Designing a minibinder against an archaeal CBS domain-containing protein

A threonine on one helix of the target, an archaeal CBS domain-containing protein, meets four side chains of the starting 91-residue minibinder, offering both a methyl group for packing and a hydroxyl for hydrogen bonding. All structures and binding effects here are model predictions, and experiments might show something different.

Target sequence: MSKPVITVSKDASIFEAVKLMDNHNIGDVPIVEDDKPVGIITERDILRKVVRKEIDIHNTKVTKIMTKNPVTVSHKASLLEVTRIMSKNNFRRLLVVKKKKLIGIVTAKDIITMMSA

Starting binder: DNVTLDEFLRLARAFLNAARSHGNSDPSKIIKRVEKEAKANGVSKKELAELFNNLYRIGEGVVKDDSGDGDEEARRAFERFKEFYYAFMSQ

That threonine, Thr83, lies against Leu51, Asn54, Leu55 and Ile58 of the binder's third helix. The binder's first and fourth helices reach toward the target's C-terminal stretch, Ile112 to Ala117. Each mutant is made from the parent sequence, meaning the best binder so far.

1. What happens with Asp1→Asn, Thr4→His, Glu50→Asp and Val62→Phe? Prediction: binding is reduced, and no reliable complex emerges. In the parent sequence, Glu50 forms a salt bridge with target Arg84, while Val62 rests on target Ala108 and Lys109. Aspartate may reach too short and phenylalanine may crowd the site, but the four changes cannot be separated.

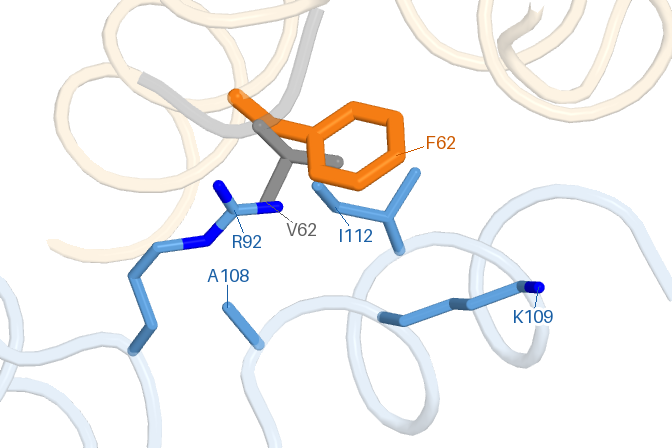
Val62→Phe beside target Arg92, Ala108, Lys109 and Ile112, with the old side chain gray, the new one orange and target residues blue. Here and below, any dashes link polar atoms that lie close in one sampled model; some don't hold up in repeat predictions, and the text doesn't count them.

2. How do Leu9→Ile, Phe15→Glu, Glu73→Gln and Ala74→Lys fare? Prediction: binding is essentially unchanged, so the parent sequence stays. Binder residue 9 trades target Met114 for Leu79, Gln73 lets go of target Thr113, and residue 15 has no steady partner either way. Lys74 lands near the like charge of target Lys109, without an evident net penalty.

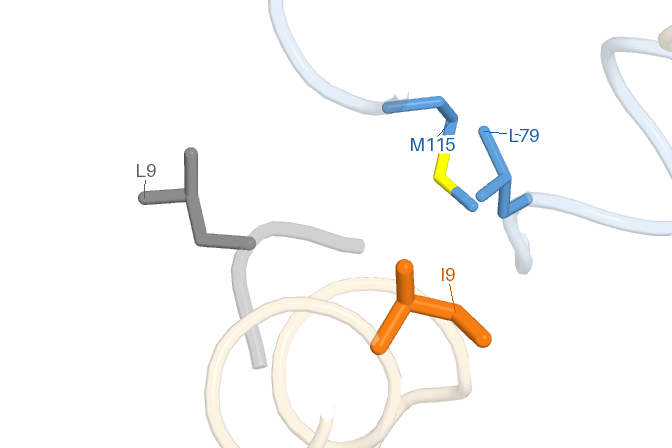
Leu9→Ile near target Leu79 and Met115, with the old binder laid onto the new pose.

3. What follows from Leu16→Glu and Glu50→Gln? Prediction: binding is reduced, with the binder's placement uncertain. Leu16, on the first helix, had lain against target Met115 and Ser116, where a carboxylate is probably less suitable. Glutamine keeps the length of Glu50 but lacks the charge that paired with target Arg84. Either change could be responsible.

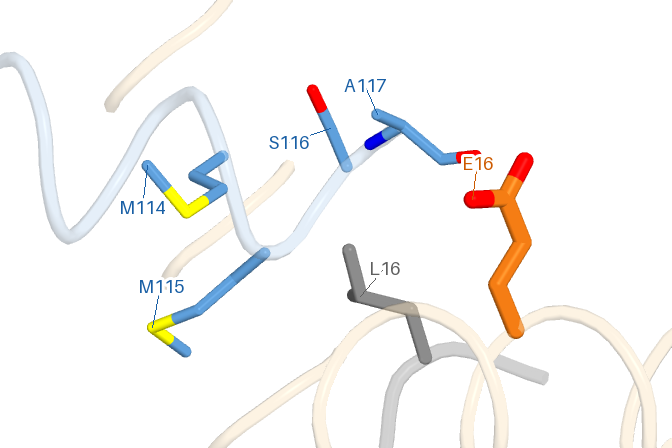
Leu16→Glu near target Met114 to Ala117, with the mutant laid onto the earlier design's pose.

4. What do Leu9→Ala, Leu16→Lys, Lys39→Ala and Asn54→Asp do together? Prediction: they reduce binding and leave no dependable pose. Both leucines had touched the target's C-terminal methionines, whereas Lys39 had no steady target contact. Asn54 had hydrogen-bonded to target Thr83 and Ser87, and aspartate, which adds charge and cannot donate a side-chain hydrogen bond, may suit those hydroxyls less well.

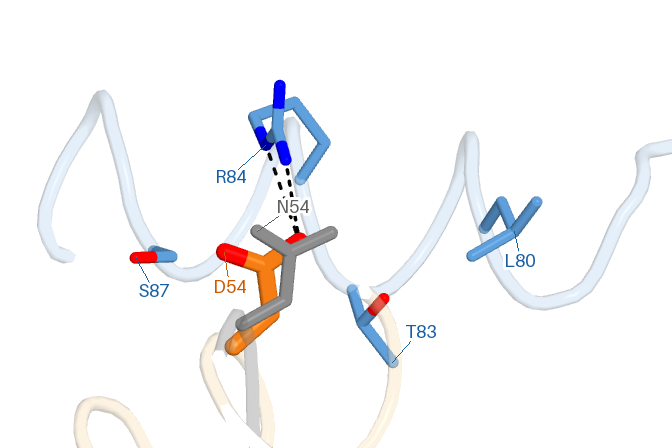
Asn54→Asp with target Leu80, Thr83, Arg84 and Ser87.

5. How does the binder respond to Leu9→His, Phe15→Ile, Asn54→Thr and Asp65→Tyr? Prediction: binding is greatly reduced. Threonine is shorter than asparagine and less suited to a helix, so it may miss the hydrogen bonds to target Thr83 and Ser87. Tyr65 also removes a negative charge near target Arg92. Without a trustworthy model of the complex, both explanations are tentative.

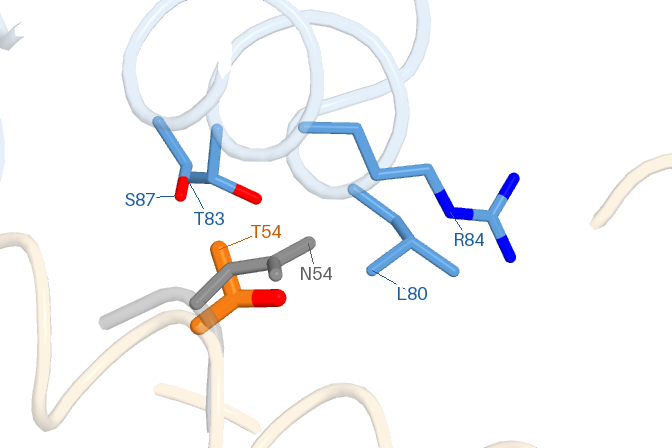
Asn54→Thr with target Leu80, Thr83, Arg84 and Ser87.

6. What is the effect of Leu9→Asn with Leu51→Asp? Prediction: binding is sharply reduced, and the binder finds no convincing position. Leu51 had nestled among target Leu79, Leu80 and Thr83, and Leu9 against target Met114. Burying aspartate beside two leucines would strip water from a charge without supplying a partner, plausibly the larger cost.

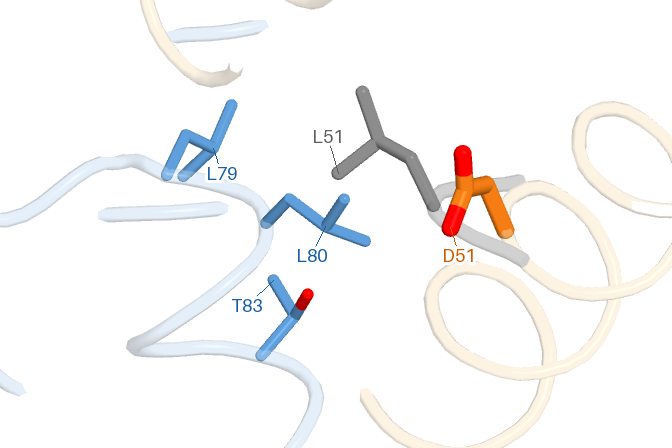
Leu51→Asp facing target Leu79, Leu80 and Thr83.

7. Where do Phe8→Met, Leu9→Lys, Val62→Ala and Glu83→Arg lead? Prediction: binding stays about the same, and none is kept. Met8 preserves the contact with target Leu79, Lys9 gives up target Met114, and Ala62 only grazes target Ala108 and Lys109. Binder residue 83 has no steady contact in either form. Leucine therefore seems dispensable at position 9, suggesting that the earlier losses owed more to its companion changes.

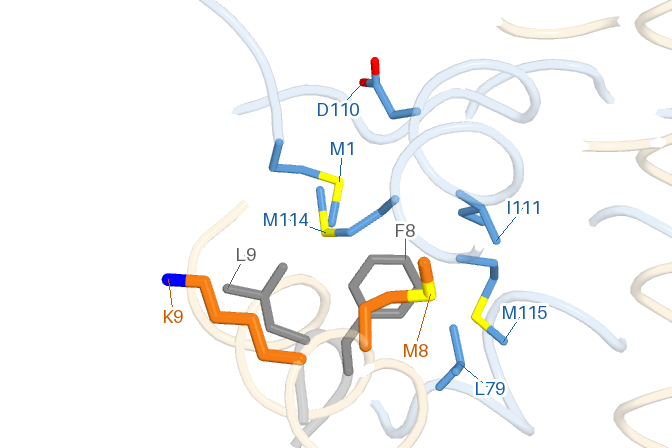
Phe8→Met and Leu9→Lys near target Leu79, Ile111, Met114 and Met115.

8. What comes of Asp1→Ser and Thr4→Val, at the binder's N-terminus? Prediction: binding is improved, and this becomes the parent sequence. Thr4 had only brushed target His75 to Ala77. Val4 fits against target Ala77 and Val82 and makes a backbone hydrogen bond with His75, which binder Val3 now touches too. Exchanging a hydroxyl for a methyl plausibly suits this nonpolar patch. Ser1 has no steady contact, though removing the aspartate could also contribute.

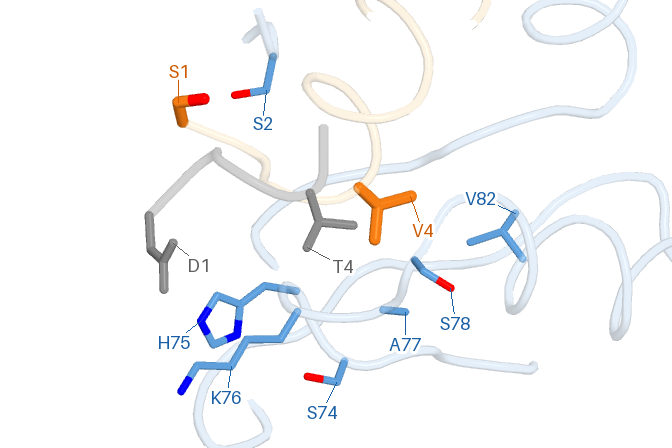
Thr4→Val and Asp1→Ser near target His75, Lys76, Ala77 and Val82.

9. What results from Asn2→Ser, Leu9→Ile, Ala14→Leu and Asn53→Asp? Prediction: there is little difference in binding, and the parent sequence stands. Binder residue 2 leaves target Val96, residue 9 leaves target Met114, and Val3 stops resting on target His75. Binder positions 14 and 53 have no steady partners before or after. The lost contacts appear minor or compensated.

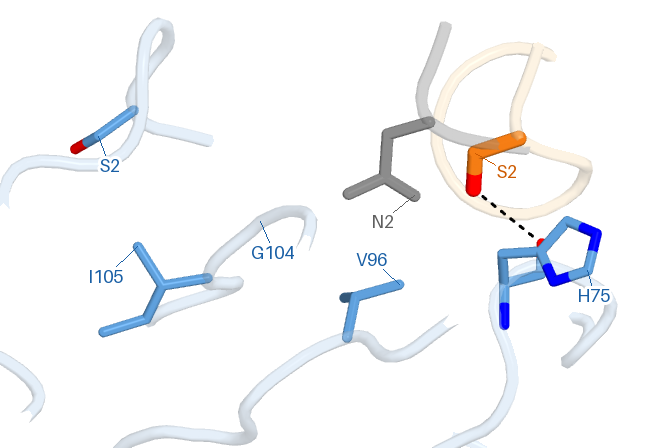
Binder Asn2→Ser near target His75, Val96, Gly104 and Ile105.

10. How do Phe8→Ala and Gly59→Lys affect the design? Prediction: binding is strongly reduced, with no credible pose. In the current parent sequence, Phe8 spans target Leu79, Asp110, Ile111 and Met114, a space alanine could hardly fill. Gly59 lies just within reach of target Ile112, where a long, charged lysine may not fit. A cavity, a clash or both could explain the loss.

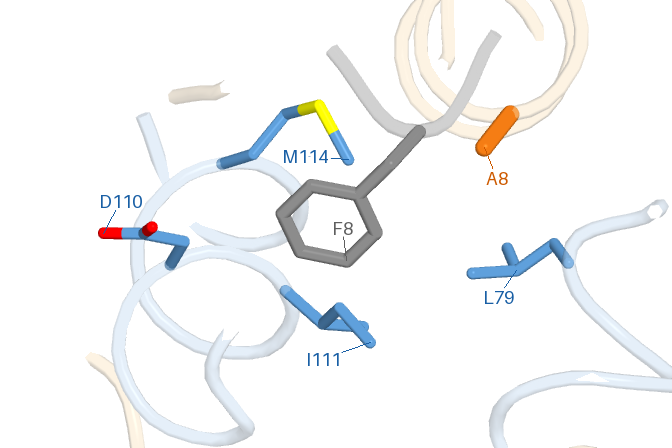
Phe8→Ala among target Leu79, Asp110, Ile111 and Met114.

11. What about Leu5→Phe, Phe8→Met, Leu55→Ile and Ser67→Gly? Prediction: binding is improved, and all four carry forward. Binder residue 5 moves from target Ser2 to the hydrophobic Val106. Met8 retains target Leu79, Ile111 and Met114, while Ile55 adds target Ile111 to its contact with Met115. Binder residue 67 has no steady contact either way. Better nonpolar packing is a likely reason, although no single change can be credited.

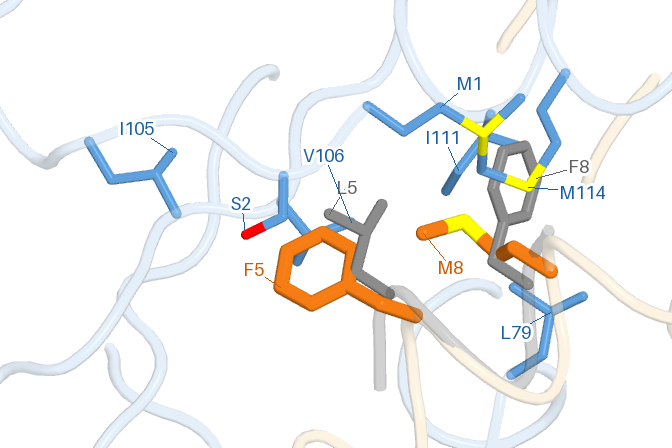
Phe8→Met and Leu5→Phe with target Ser2, Leu79, Val106, Ile111 and Met114.

12. What happens with Val3→Tyr and Leu16→Met? Prediction: binding is effectively unchanged, and neither is retained. Tyr3 still lies against target Lys76 but lacks valine's backbone hydrogen bond to target His75. Met16 touches target Ala117 as leucine did, consistent with that position accepting another flexible nonpolar side chain.

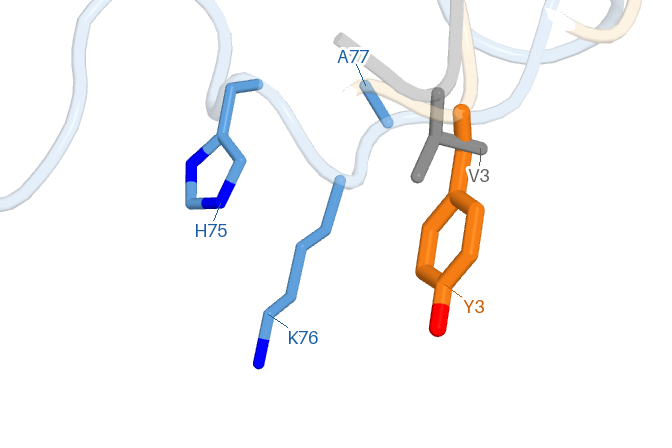
Val3→Tyr beside target His75, Lys76 and Ala77.

13. How do Phe5→Tyr and Glu73→Arg fare? Prediction: binding holds roughly level, leaving the parent sequence in place. Tyr5 keeps target Val106 and adds a hydrogen bond to the backbone of target Ile105. Arg73 has looser contact with target Thr113, and target Lys109 loses its salt bridge to binder Asp71 while gaining contact with binder Val62. These effects may cancel, or each may be small.

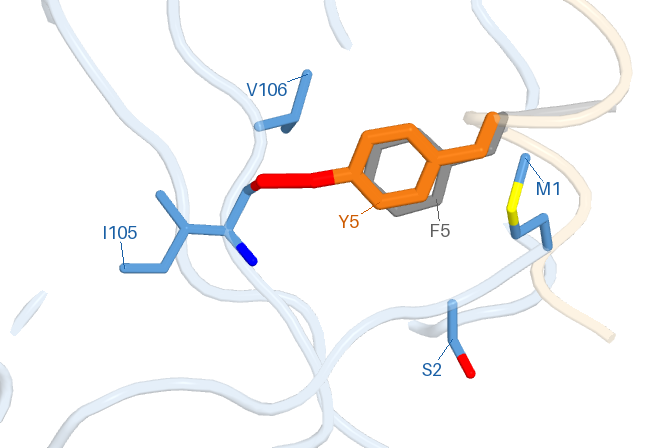
Phe5→Tyr near target Met1, Ser2, Ile105 and Val106.

14. What do Glu50→Trp, Arg57→Ser, Ile58→Val and Val62→Leu do along the third helix? Prediction: they greatly reduce binding. Trp50 keeps target Leu80 but forfeits the salt bridge to Arg84. The smaller Val58 no longer reaches target Thr83 or Ile112. Ser57 gains a hydrogen bond to target Ser87 as binder Asn54 loses its own, and Leu62 adds target Lys109. The gains apparently cannot repay the lost charge pairing and central packing.

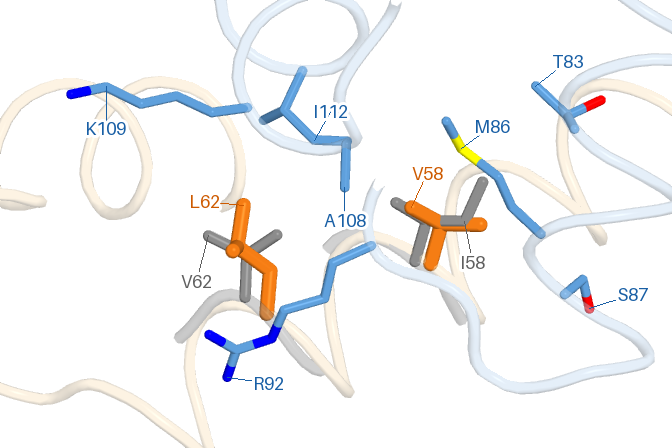
Ile58→Val and Val62→Leu with target Thr83, Met86, Ser87, Ala108, Lys109 and Ile112.

15. What follows when Glu73→Arg is paired with Ala74→Val? Prediction: binding is improved, and both join the parent sequence. On the fourth helix, Ala74 had only skimmed target Lys109, Ile112 and Thr113, whereas valine presses against all three. Arg73 keeps contact with target Thr113, although binder Asp71 again loses its salt bridge. Since Arg73 brought no net gain alongside Tyr5, gap filling by valine is the likelier cause, but it is not tested alone.

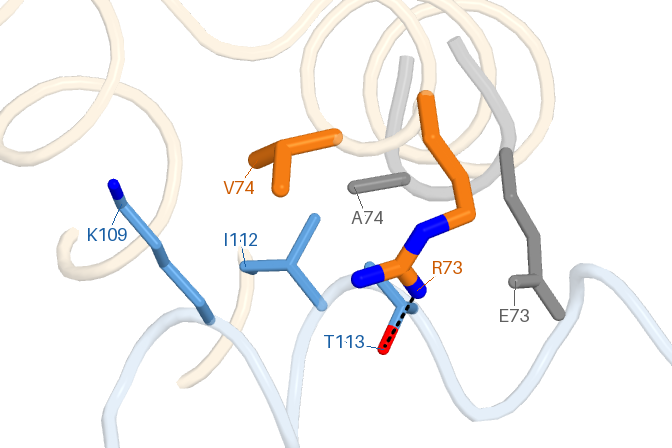
Ala74→Val and Glu73→Arg beside target Lys109, Ile112 and Thr113.

16. What is the effect of Asn2→Ser, Asp26→Asn, Gly61→Gln and Asp65→Glu? Prediction: this mutant has improved binding and becomes the parent sequence. Gln61 reaches target Asn90, where glycine had no steady contact. Glu65 keeps the salt bridge to target Arg92 and, perhaps through its extra length, also hydrogen-bonds to Asn90. Binder Ser2 settles against target His75, and binder Phe5 gains target Val96 and Gly104. Asn26 has no steady partner. Either end of the interface could account for the gain.

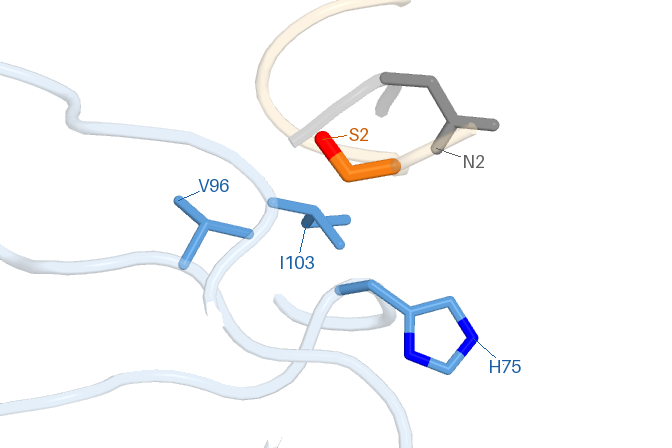
Binder Asn2→Ser near target His75, Val96 and Ile103.

17. Where do Ser2→Ala, Arg57→Gln, Glu65→Gln and Asp66→Leu lead? Prediction: binding is reduced, and the changes are dropped. Glu65 and Asp66 had both formed salt bridges with target Arg92. Gln65 still hydrogen-bonds to it, but Leu66 merely brushes target Lys109. Ala2 loosens from target His75, and residue 57 remains marginal beside target Ser87. Losing both acidic partners of the arginine is a plausible explanation.

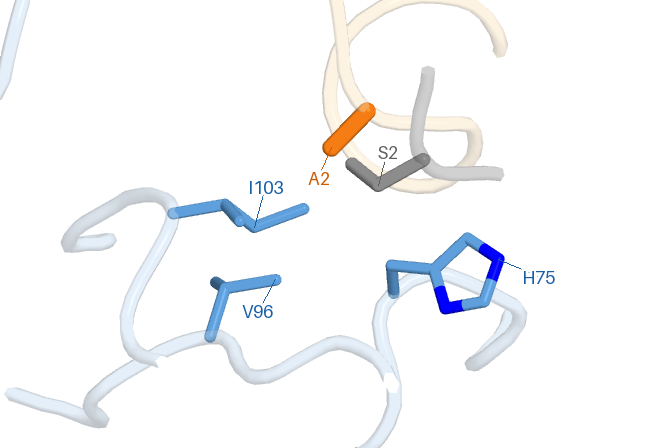
Binder Ser2→Ala near target His75, Val96 and Ile103.

The best design is mutant 16, which accumulates the changes from mutants 8, 11, 15 and 16. Its predicted binding is greatly improved over the start, and its interface is modelled with confidence.

Final binder: SSVVFDEMLRLARAFLNAARSHGNSNPSKIIKRVEKEAKANGVSKKELAELFNNIYRIGEQVVKEDGGDGDERVRRAFERFKEFYYAFMSQ

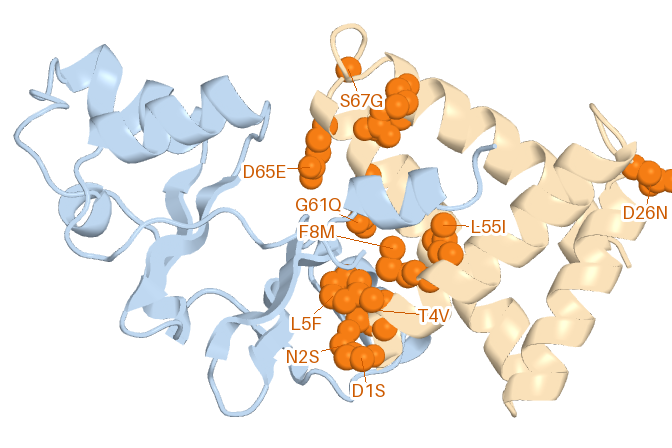
The final complex, with the target pale blue, the binder pale orange and side chains that differ from the start as orange spheres.

The predictions favor a nonpolar core with well-placed polar partners around it, though each preference is inferred from changes made in groups. On the binder's third helix, Leu51 and Ile58 cover the target helix around Thr83, Ile55 meets target Ile111, and Asn54 supplies a neutral hydrogen-bonding amide. Binder position 8 favors a large hydrophobic side chain, methionine or phenylalanine, between target Leu79, Ile111 and Met114.

Around that core, the predictions favor valine at binder positions 4 and 74, an aromatic ring at 5 against target Val106, and backbone hydrogen bonds from the binder's N-terminus to target His75 and Ala77. Acidic side chains suit the target's arginines, with Glu50 facing Arg84 and both Glu65 and Asp66 facing Arg92, while binder Gln61 reaches target Asn90. Binder position 9 is comparatively forgiving.

The changes to avoid are those that accompany reduced predicted binding: charges at binder positions 16, 51, 54 or 59, alanine at 8, threonine at 54, valine at 58, side chains larger than valine at 62, replacement of Glu50, and loss of the acids at 65 and 66.